# A helical minibinder against sirohydrochlorin cobaltochelatase

Target, sirohydrochlorin cobaltochelatase from a hydrothermal vent metagenome: MRGEKSGVVLFAHGSDDPGWKIPFINIERRLAEKLGDNTLVRTAFLRQCEPDIFTVADEMNSGHCQNITIAPVFLAAGNHVMKDFPAIAKSLEEKYPNINFEWTDAIGQWPEAQEALAMALMEKVTGQT

Starting binder, 63 residues: SEQRRDIIEILMELVQLMAESDLQFVEELYENGEISEEEAEELREATYEEADELQSALEEMLQ

Predicted complex (target, then binder):
């Protein structure tokens, strides 16, 4: 065991489509391979399918994660969905007081995502790679 | 590098999942009366535009 374990939660809306979860399982595996054995990667759903974020947090608590980063899987709707998160965050903190939960902005709003768009535009304008 | 390419490919798949997640949430907001039909349409259009832009940007990074 190497020091403190971390968790990453991909937090998506969910769907009643039977195949909805399959791409997330593949992404979890690929990210876990890159992040190493000191980080657990899981997906939680806000609505319509399992697991919810409390189920995932419980699994990570049992796996001794002391830091959990929650990354919402949204684009334009991110500002609206962020309104639901404070109540969820409070409930998670009350249930797992020894875990540090860090909520990022929705993935589509990360500066890194916006930078990728800017780099592509610059390449089209200047012809650079 | 191969690792950079793998990360970019993961992000491209994630963009599609983000768009689908957006659309499900927009329908929920509309059905619950939290947004108007006009707001829902604006969010759907924004979702498609942002997904296309990010996808194109990521494809450029693969060259």
């Amino acid at each position: 065991m190497r020091g403190e374990k971390s968790g990453v939660v991909l937090f998506a809306h969910g769907s009643d489509d039977p195949g909805w979860k399959i791409p997330f399982i593949n992404i979890e595996r690929r990210l876990a391979e890159k992040l190493g054995d000191n980080t657990l990667v899981r997906t939680a759903f806000l609505r319509q399918c399992e697991p919810d974020i409390f189920t995932v947090a419980d699994e990570m608590n049992s796996g001794h994660c002391q830091n959990i980063t929650i990354a919402p899987v949204f684009l334009a709707a991110g500002n609206h969905v962020m309104k639901d998160f404070p109540a969820i965050a409070k409930s998670l903190e009350e249930k797992y007081p020894n875990i540090n939960f860090e909520w990022t902005d929705a993935i589509g709003q990360w500066p890194e995502a916006q930078e990728a768009l800017a780099m592509a535009l610059m390449e089209k304008v200047t012809g650079q790679t | 590098s191969e690792q950079r390419r793998d990360i970019i490919e993961i992000l491209m798949e994630l963009v599609q999942l983000m768009a689908e997640s957006d659309l499900q949430f927009v329908e929920e907001l509309y059905e619950n009366g939290e947004i108007s039909e006009e707001e829902a349409e604006e969010l759907r259009e924004a979702t498609y535009e942002e997904a296309d832009e990010l996808q194109s940007a990521l494809e450029e990074m693969l060259q």

The site on the target comprised a largely nonpolar stretch from V73 to A77, with H13, R47 and H80 nearby, and helical surfaces carrying I27, R30, K34, I107 and A113. Helix 1 of the binder made most of the starting contacts, with helix 2 alongside. All structures and effects on binding described here were computed, and none has been tested experimentally.

## Helix 1 and the target's loops

The first variant, D22R, had far lower predicted affinity than the starting design. Binder D22 had rested against target F74, L75 and A77 and hydrogen-bonded to the backbone of L75, A76 and A77. With arginine, the binder could not be placed reliably. A short carboxylate can accept hydrogen bonds from successive backbone NH groups, a role that a long, positive side chain presumably could not fill.

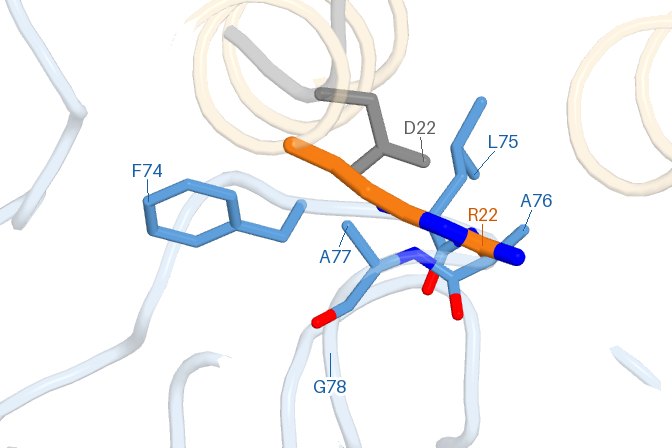
D22R laid onto the earlier design's pose, with the old side chain gray, the new one orange and target F74 to G78 blue. These views use one predicted model apiece and draw its polar contacts as dashes; the description keeps to bonds found in a majority of the models.

With A19K and E28D in place, the binder was predicted to bind about as well as before, and the starting design remained the current lead. Binder position 19 only grazed target L75 with either side chain. The shorter acid at position 28 preserved the hydrogen bond to target H13 and the salt bridge to R47, suggesting that either length could serve.

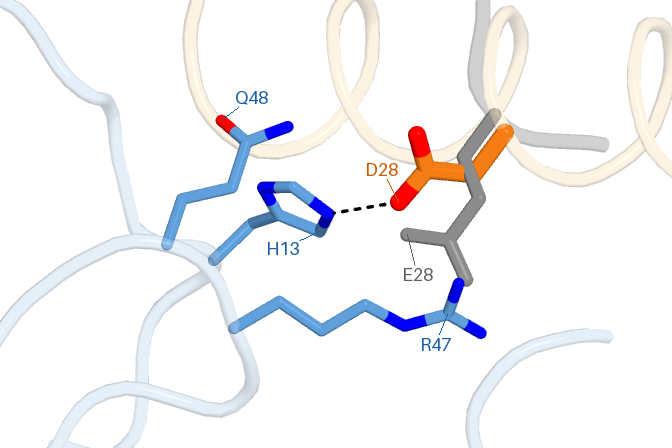
E28D beside target H13, R47 and Q48.

Q24N with T47S produced tighter modelled binding than the current lead, and both were carried forward. Binder N24 still lay against target H13 and added a hydrogen bond to the backbone of G14. On helix 2, S47 stayed at the margin of target L75 and A76, much as threonine had. The new hydrogen bond offered a plausible explanation, although neither change was tried alone.

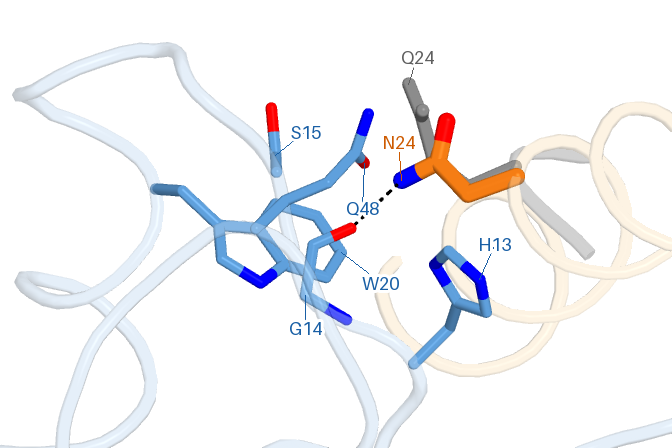
Q24N with target H13, G14, S15, W20 and Q48.

Predicted affinity was about unchanged by F25Y with L29A, and the pair was not kept. Binder Y25 held on to target H13, H80 and V81 but lost L46 and F74, while A29 no longer reached target H80. Binder E28 gained packing against target H13. The lost contacts were apparently either dispensable or compensated.

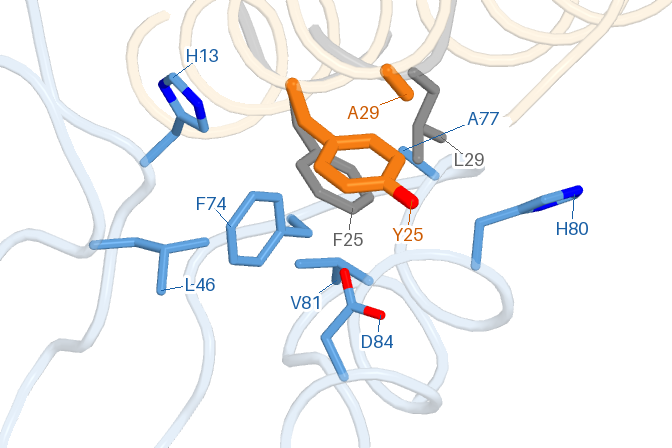
F25Y and L29A among target residues including H13, F74, H80 and V81.

With M18N, the binder was expected to bind far worse, and the change was dropped. Binder M18 had nestled among target V73, F74, L75 and I107, whereas the asparagine variant had no dependable bound position. Burying an amide among these nonpolar side chains probably cost it its hydrogen bonds to water without supplying replacements.

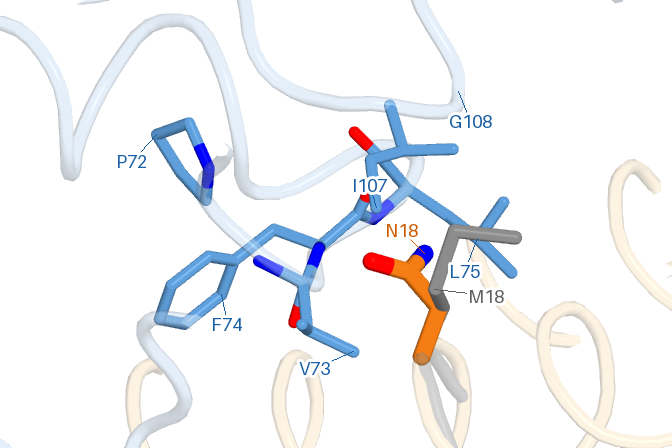
M18N laid onto the earlier design's pose, near target V73, F74, L75 and I107.

## Polar contacts along both helices

E9Q, F25Q, E28L and S47V together gave far looser predicted binding than the current lead and were discarded. The modelled complex was too uncertain to read. Beforehand, binder E9 and S47 had made only marginal contacts, while F25 had packed against target F74, V81 and their neighbours, and E28 had bonded to target H13 and R47. Losing the ring and that acid seemed the likelier cause, but the effects could not be separated.

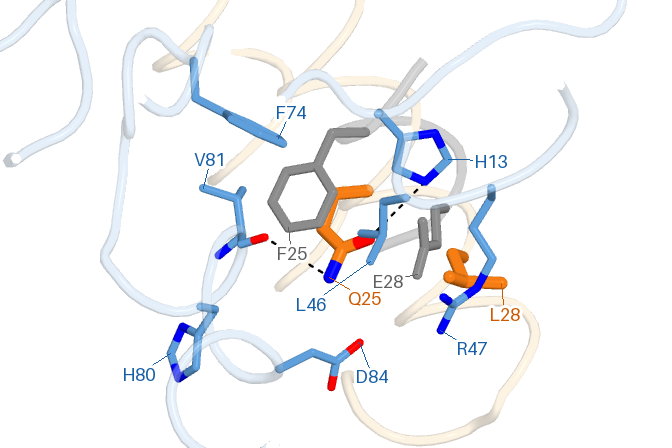
F25Q and E28L near target H13, R47, F74, H80 and V81.

Computed affinity fell with D6Q, so the aspartate stayed. Near the start of helix 1, binder D6 had formed salt bridges with target R30 and K34, plus a backbone hydrogen bond to R30. Glutamine made no lasting contact, suggesting that this basic patch needed a negative charge and that polarity alone was insufficient.

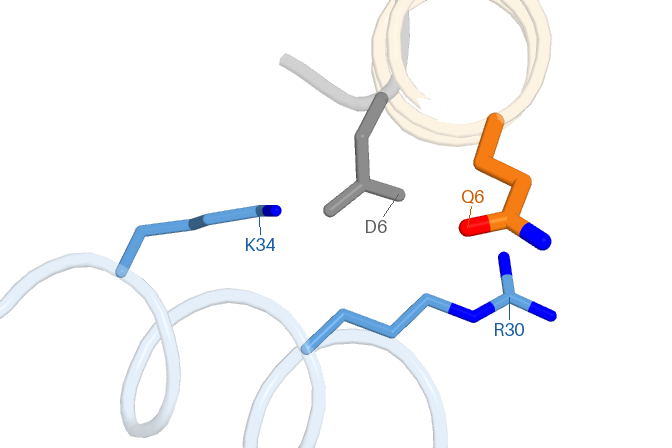
D6Q beside target R30 and K34.

Carrying N24D, N32S, E50G and L54M, the binder was predicted to bind far worse, and none of these was adopted. No trustworthy placement emerged. In the current lead, binder N24 and E50 hydrogen-bonded to the target backbone at G14 and A76 respectively, L54 leaned on target L117, and N32 had no regular partner. Glycine may have destabilised helix 2 as well as removing a hydrogen bond, or the new charge at position 24 may have been poorly accommodated.

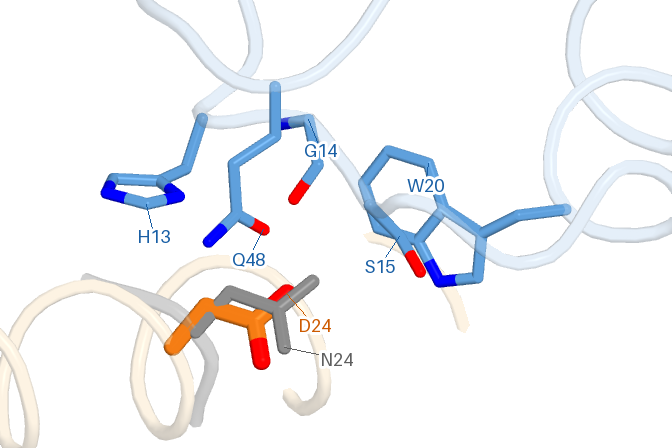
N24D with target H13, G14, S15, W20 and Q48.

## The nonpolar surface around target F74

F25L produced tighter predicted binding than the current lead and was retained. Binder L25 kept the contacts with target H13, F74 and V81, gave up L46 and H80, and reached A77. Elsewhere, binder E13, E28 and M61 gained packing against target I27, H13 and A116 respectively, while binder E50 ceased to pack against target A76. Leucine may have let the helix settle better than an aromatic ring did, consistent with the lack of gain in the earlier tyrosine variant.

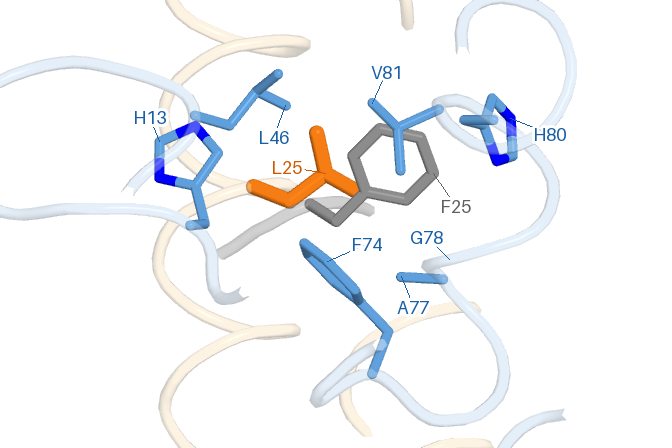
F25L among target residues including H13, F74, A77 and V81.

Predicted affinity rose greatly with M18A, which joined the current lead. Binder A18 touched the same target residues as methionine had: V73, F74, L75 and I107. Binder L14 gained contact with target L10, and binder E60 lost contact with target K124. Taken with M18N, this suggested a tight nonpolar space that methionine crowded, asparagine mismatched chemically, and a methyl group filled comfortably.

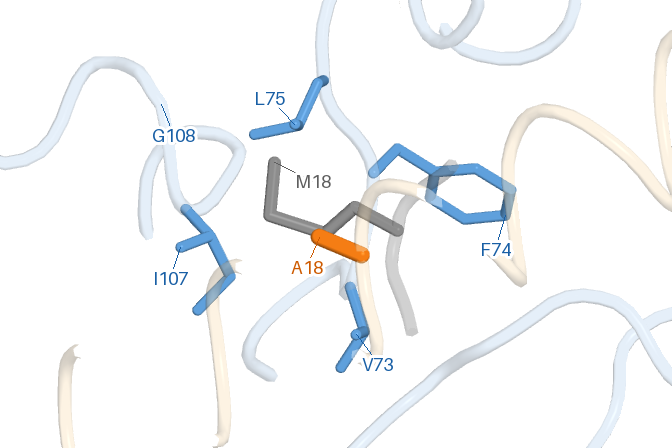
M18A facing target V73, F74, L75, I107 and G108.

## The target's R47 edge and the binder's connecting loop

With E28D, N32R, E49Q and E53A in place, the binder was expected to bind better, and all four were carried forward. Binder D28 kept its bonds to target H13 and R47 and added contact with Q48. Binder R32 lay against target R47 despite their like charges, and binder I10 gained target I27. On helix 2, Q49 remained off the interface and A53 only skimmed target L117. E28D had brought no gain alongside A19K, and no single change could be credited here.

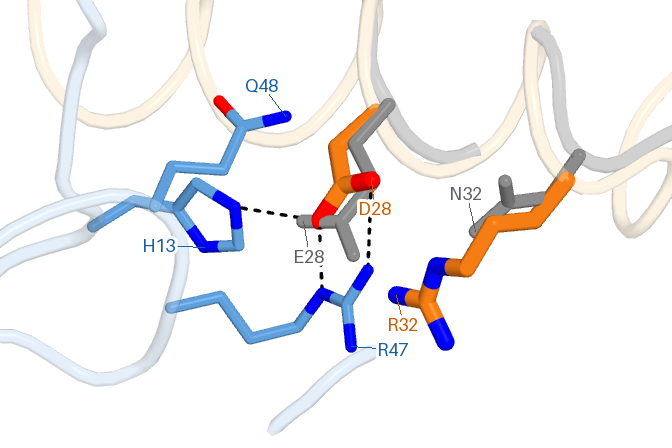
E28D and N32R beside target H13, R47 and Q48.

S36T gave modelled binding roughly equivalent to that of the current lead and was not kept. This position lay in the loop between the binder's helices, where neither serine nor the similar threonine engaged the target consistently.

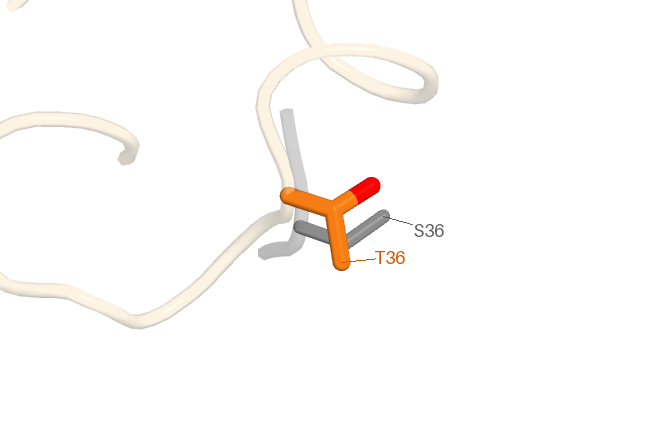
S36T, with no target residue near enough to be drawn.

Predicted affinity dropped steeply with A18M, L25F, D28E and A53E, which restored four starting residues, and the current lead stood. Binder M18 met the same neighbours as alanine, and F25 spread to target L46, H80 and D84 while losing A77. Binder E28 lost target Q48 and approached the like-charged D84, and E53 remained peripheral.

Further away, binder R32 gained a salt bridge with target D84, among other new contacts, but binder I10, L11 and L14 lost target I27, E112 and I107 respectively. The bulkier side chains together may have shifted how helix 1 was seated, at a cost that the added contacts did not repay.

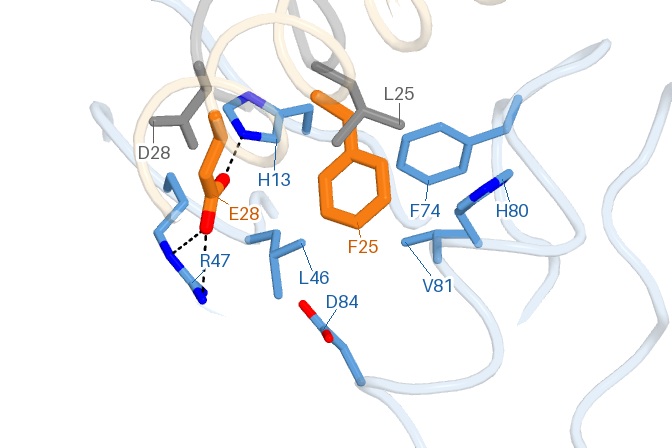
L25F and D28E near target H13, L46, R47, H80 and D84.

## The target's helical surfaces and W110

With E9A, the binder was predicted to bind about the same, and glutamate was left in place. Binder E9 had formed a salt bridge with target R30, which alanine hardly reached. This bridge appeared dispensable, unlike the charge pairing at nearby binder D6.

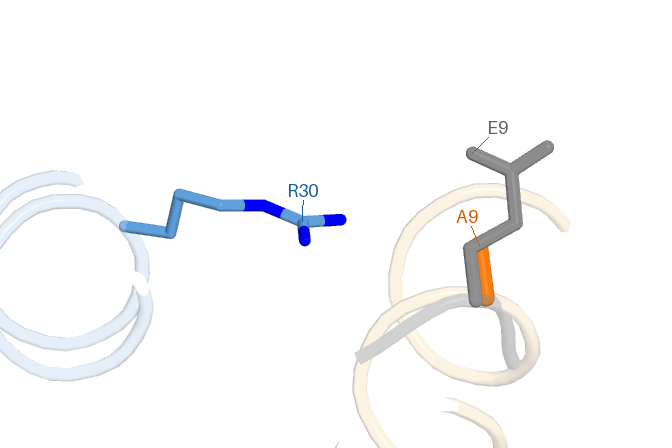
E9A beside target R30.

R32V with L58E produced far looser computed binding than the current lead, and both were rejected. Binder V32 lost contact with target R47, and E58 on helix 2 lost the packing that leucine had made against target A116. Binder I10, L11 and L14 also shed contacts, although I7 and E50 gained some. A carboxylate was probably a poor partner for the nonpolar A116 surface, but removing the arginine may also have mattered.

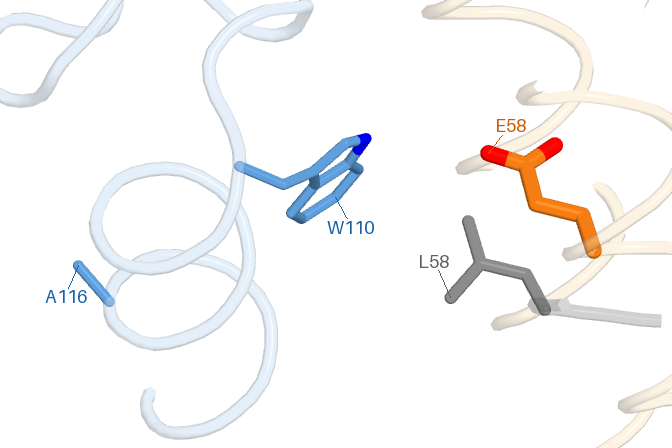
L58E near target W110 and A116.

Modelled affinity diminished with L11F and S47Q, so neither was kept. Binder F11 added target I107 and A113 to the existing contacts with W110 and E112, but binder L14 lost both I107 and W110. Binder Q47 only brushed target L75, where serine had also skirted A76 and A77. The ring may have displaced its neighbour on helix 1, though a penalty from the longer glutamine could not be excluded.

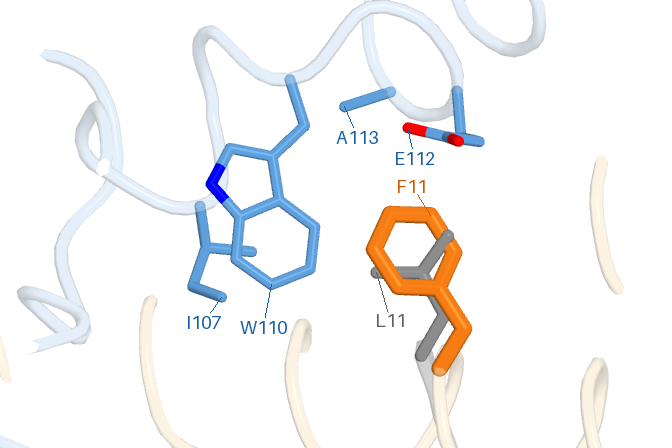
L11F with target I107, W110, E112 and A113.

With I7K in place, the binder was predicted to bind better, and this variant became the current lead. Neither side chain at this position early in helix 1 held a persistent target contact, and binder I10 lost its packing against target R30 and L31. The contacts did not explain the gain.

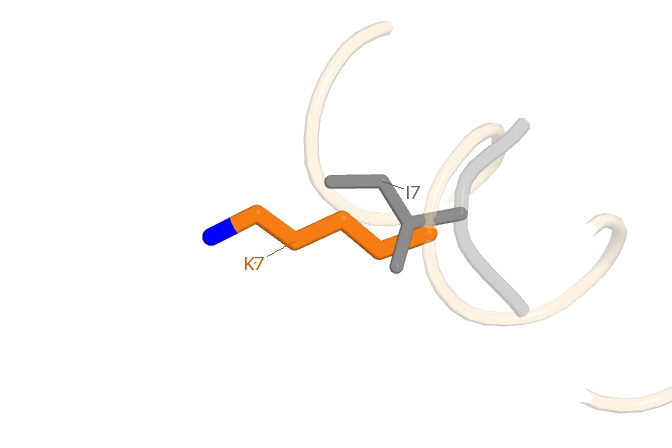
I7K, with no target residue within drawing range.

## The assembled interface

The I7K variant was the best overall, with far stronger predicted binding than the starting design and a confidently modelled interface. It carried I7K, M18A, Q24N, F25L, E28D, N32R, T47S, E49Q and E53A.

Final binder: SEQRRDKIEILMELVQLAAESDLNLVEDLYERGEISEEEAEELREASYQEADALQSALEEMLQ

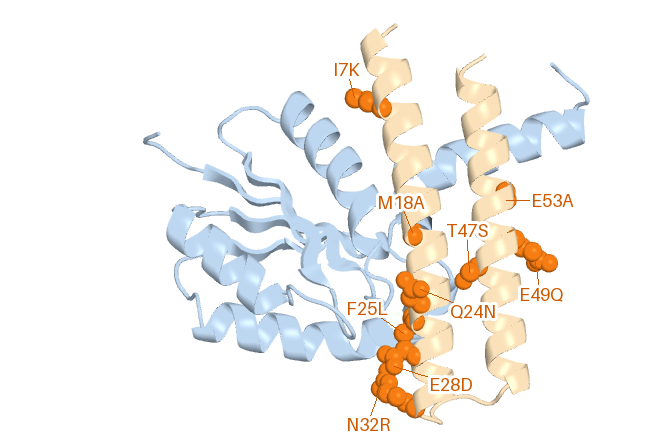
The final complex, with the target pale blue, the binder pale orange and side chains that differ from the start shown as orange spheres.

The predictions favored a binder with compact side chains along the middle of helix 1. These were alanine at 18 against target V73 to L75 and I107, aspartate at 22 to bond with the target's L75 to A77 backbone, and leucine at 25 against target F74 and V81. Binder S21 also hydrogen-bonded to the target backbone but was never varied.

Around that centre, the models favored an acid at binder position 6 facing target K34, whereas the acid at 9 was optional. Combined changes gave less direct support for asparagine at 24, an acid at 28 facing target H13 and R47, arginine at 32, and leucines at 11 and 58. Lysine at 7 was preferred for no evident reason.

The predictions argued against arginine at binder position 22, asparagine or methionine at 18, a return to phenylalanine at 25, and neutralising position 6. More tentatively, they discouraged a bulky ring at 11 and an acid at 58.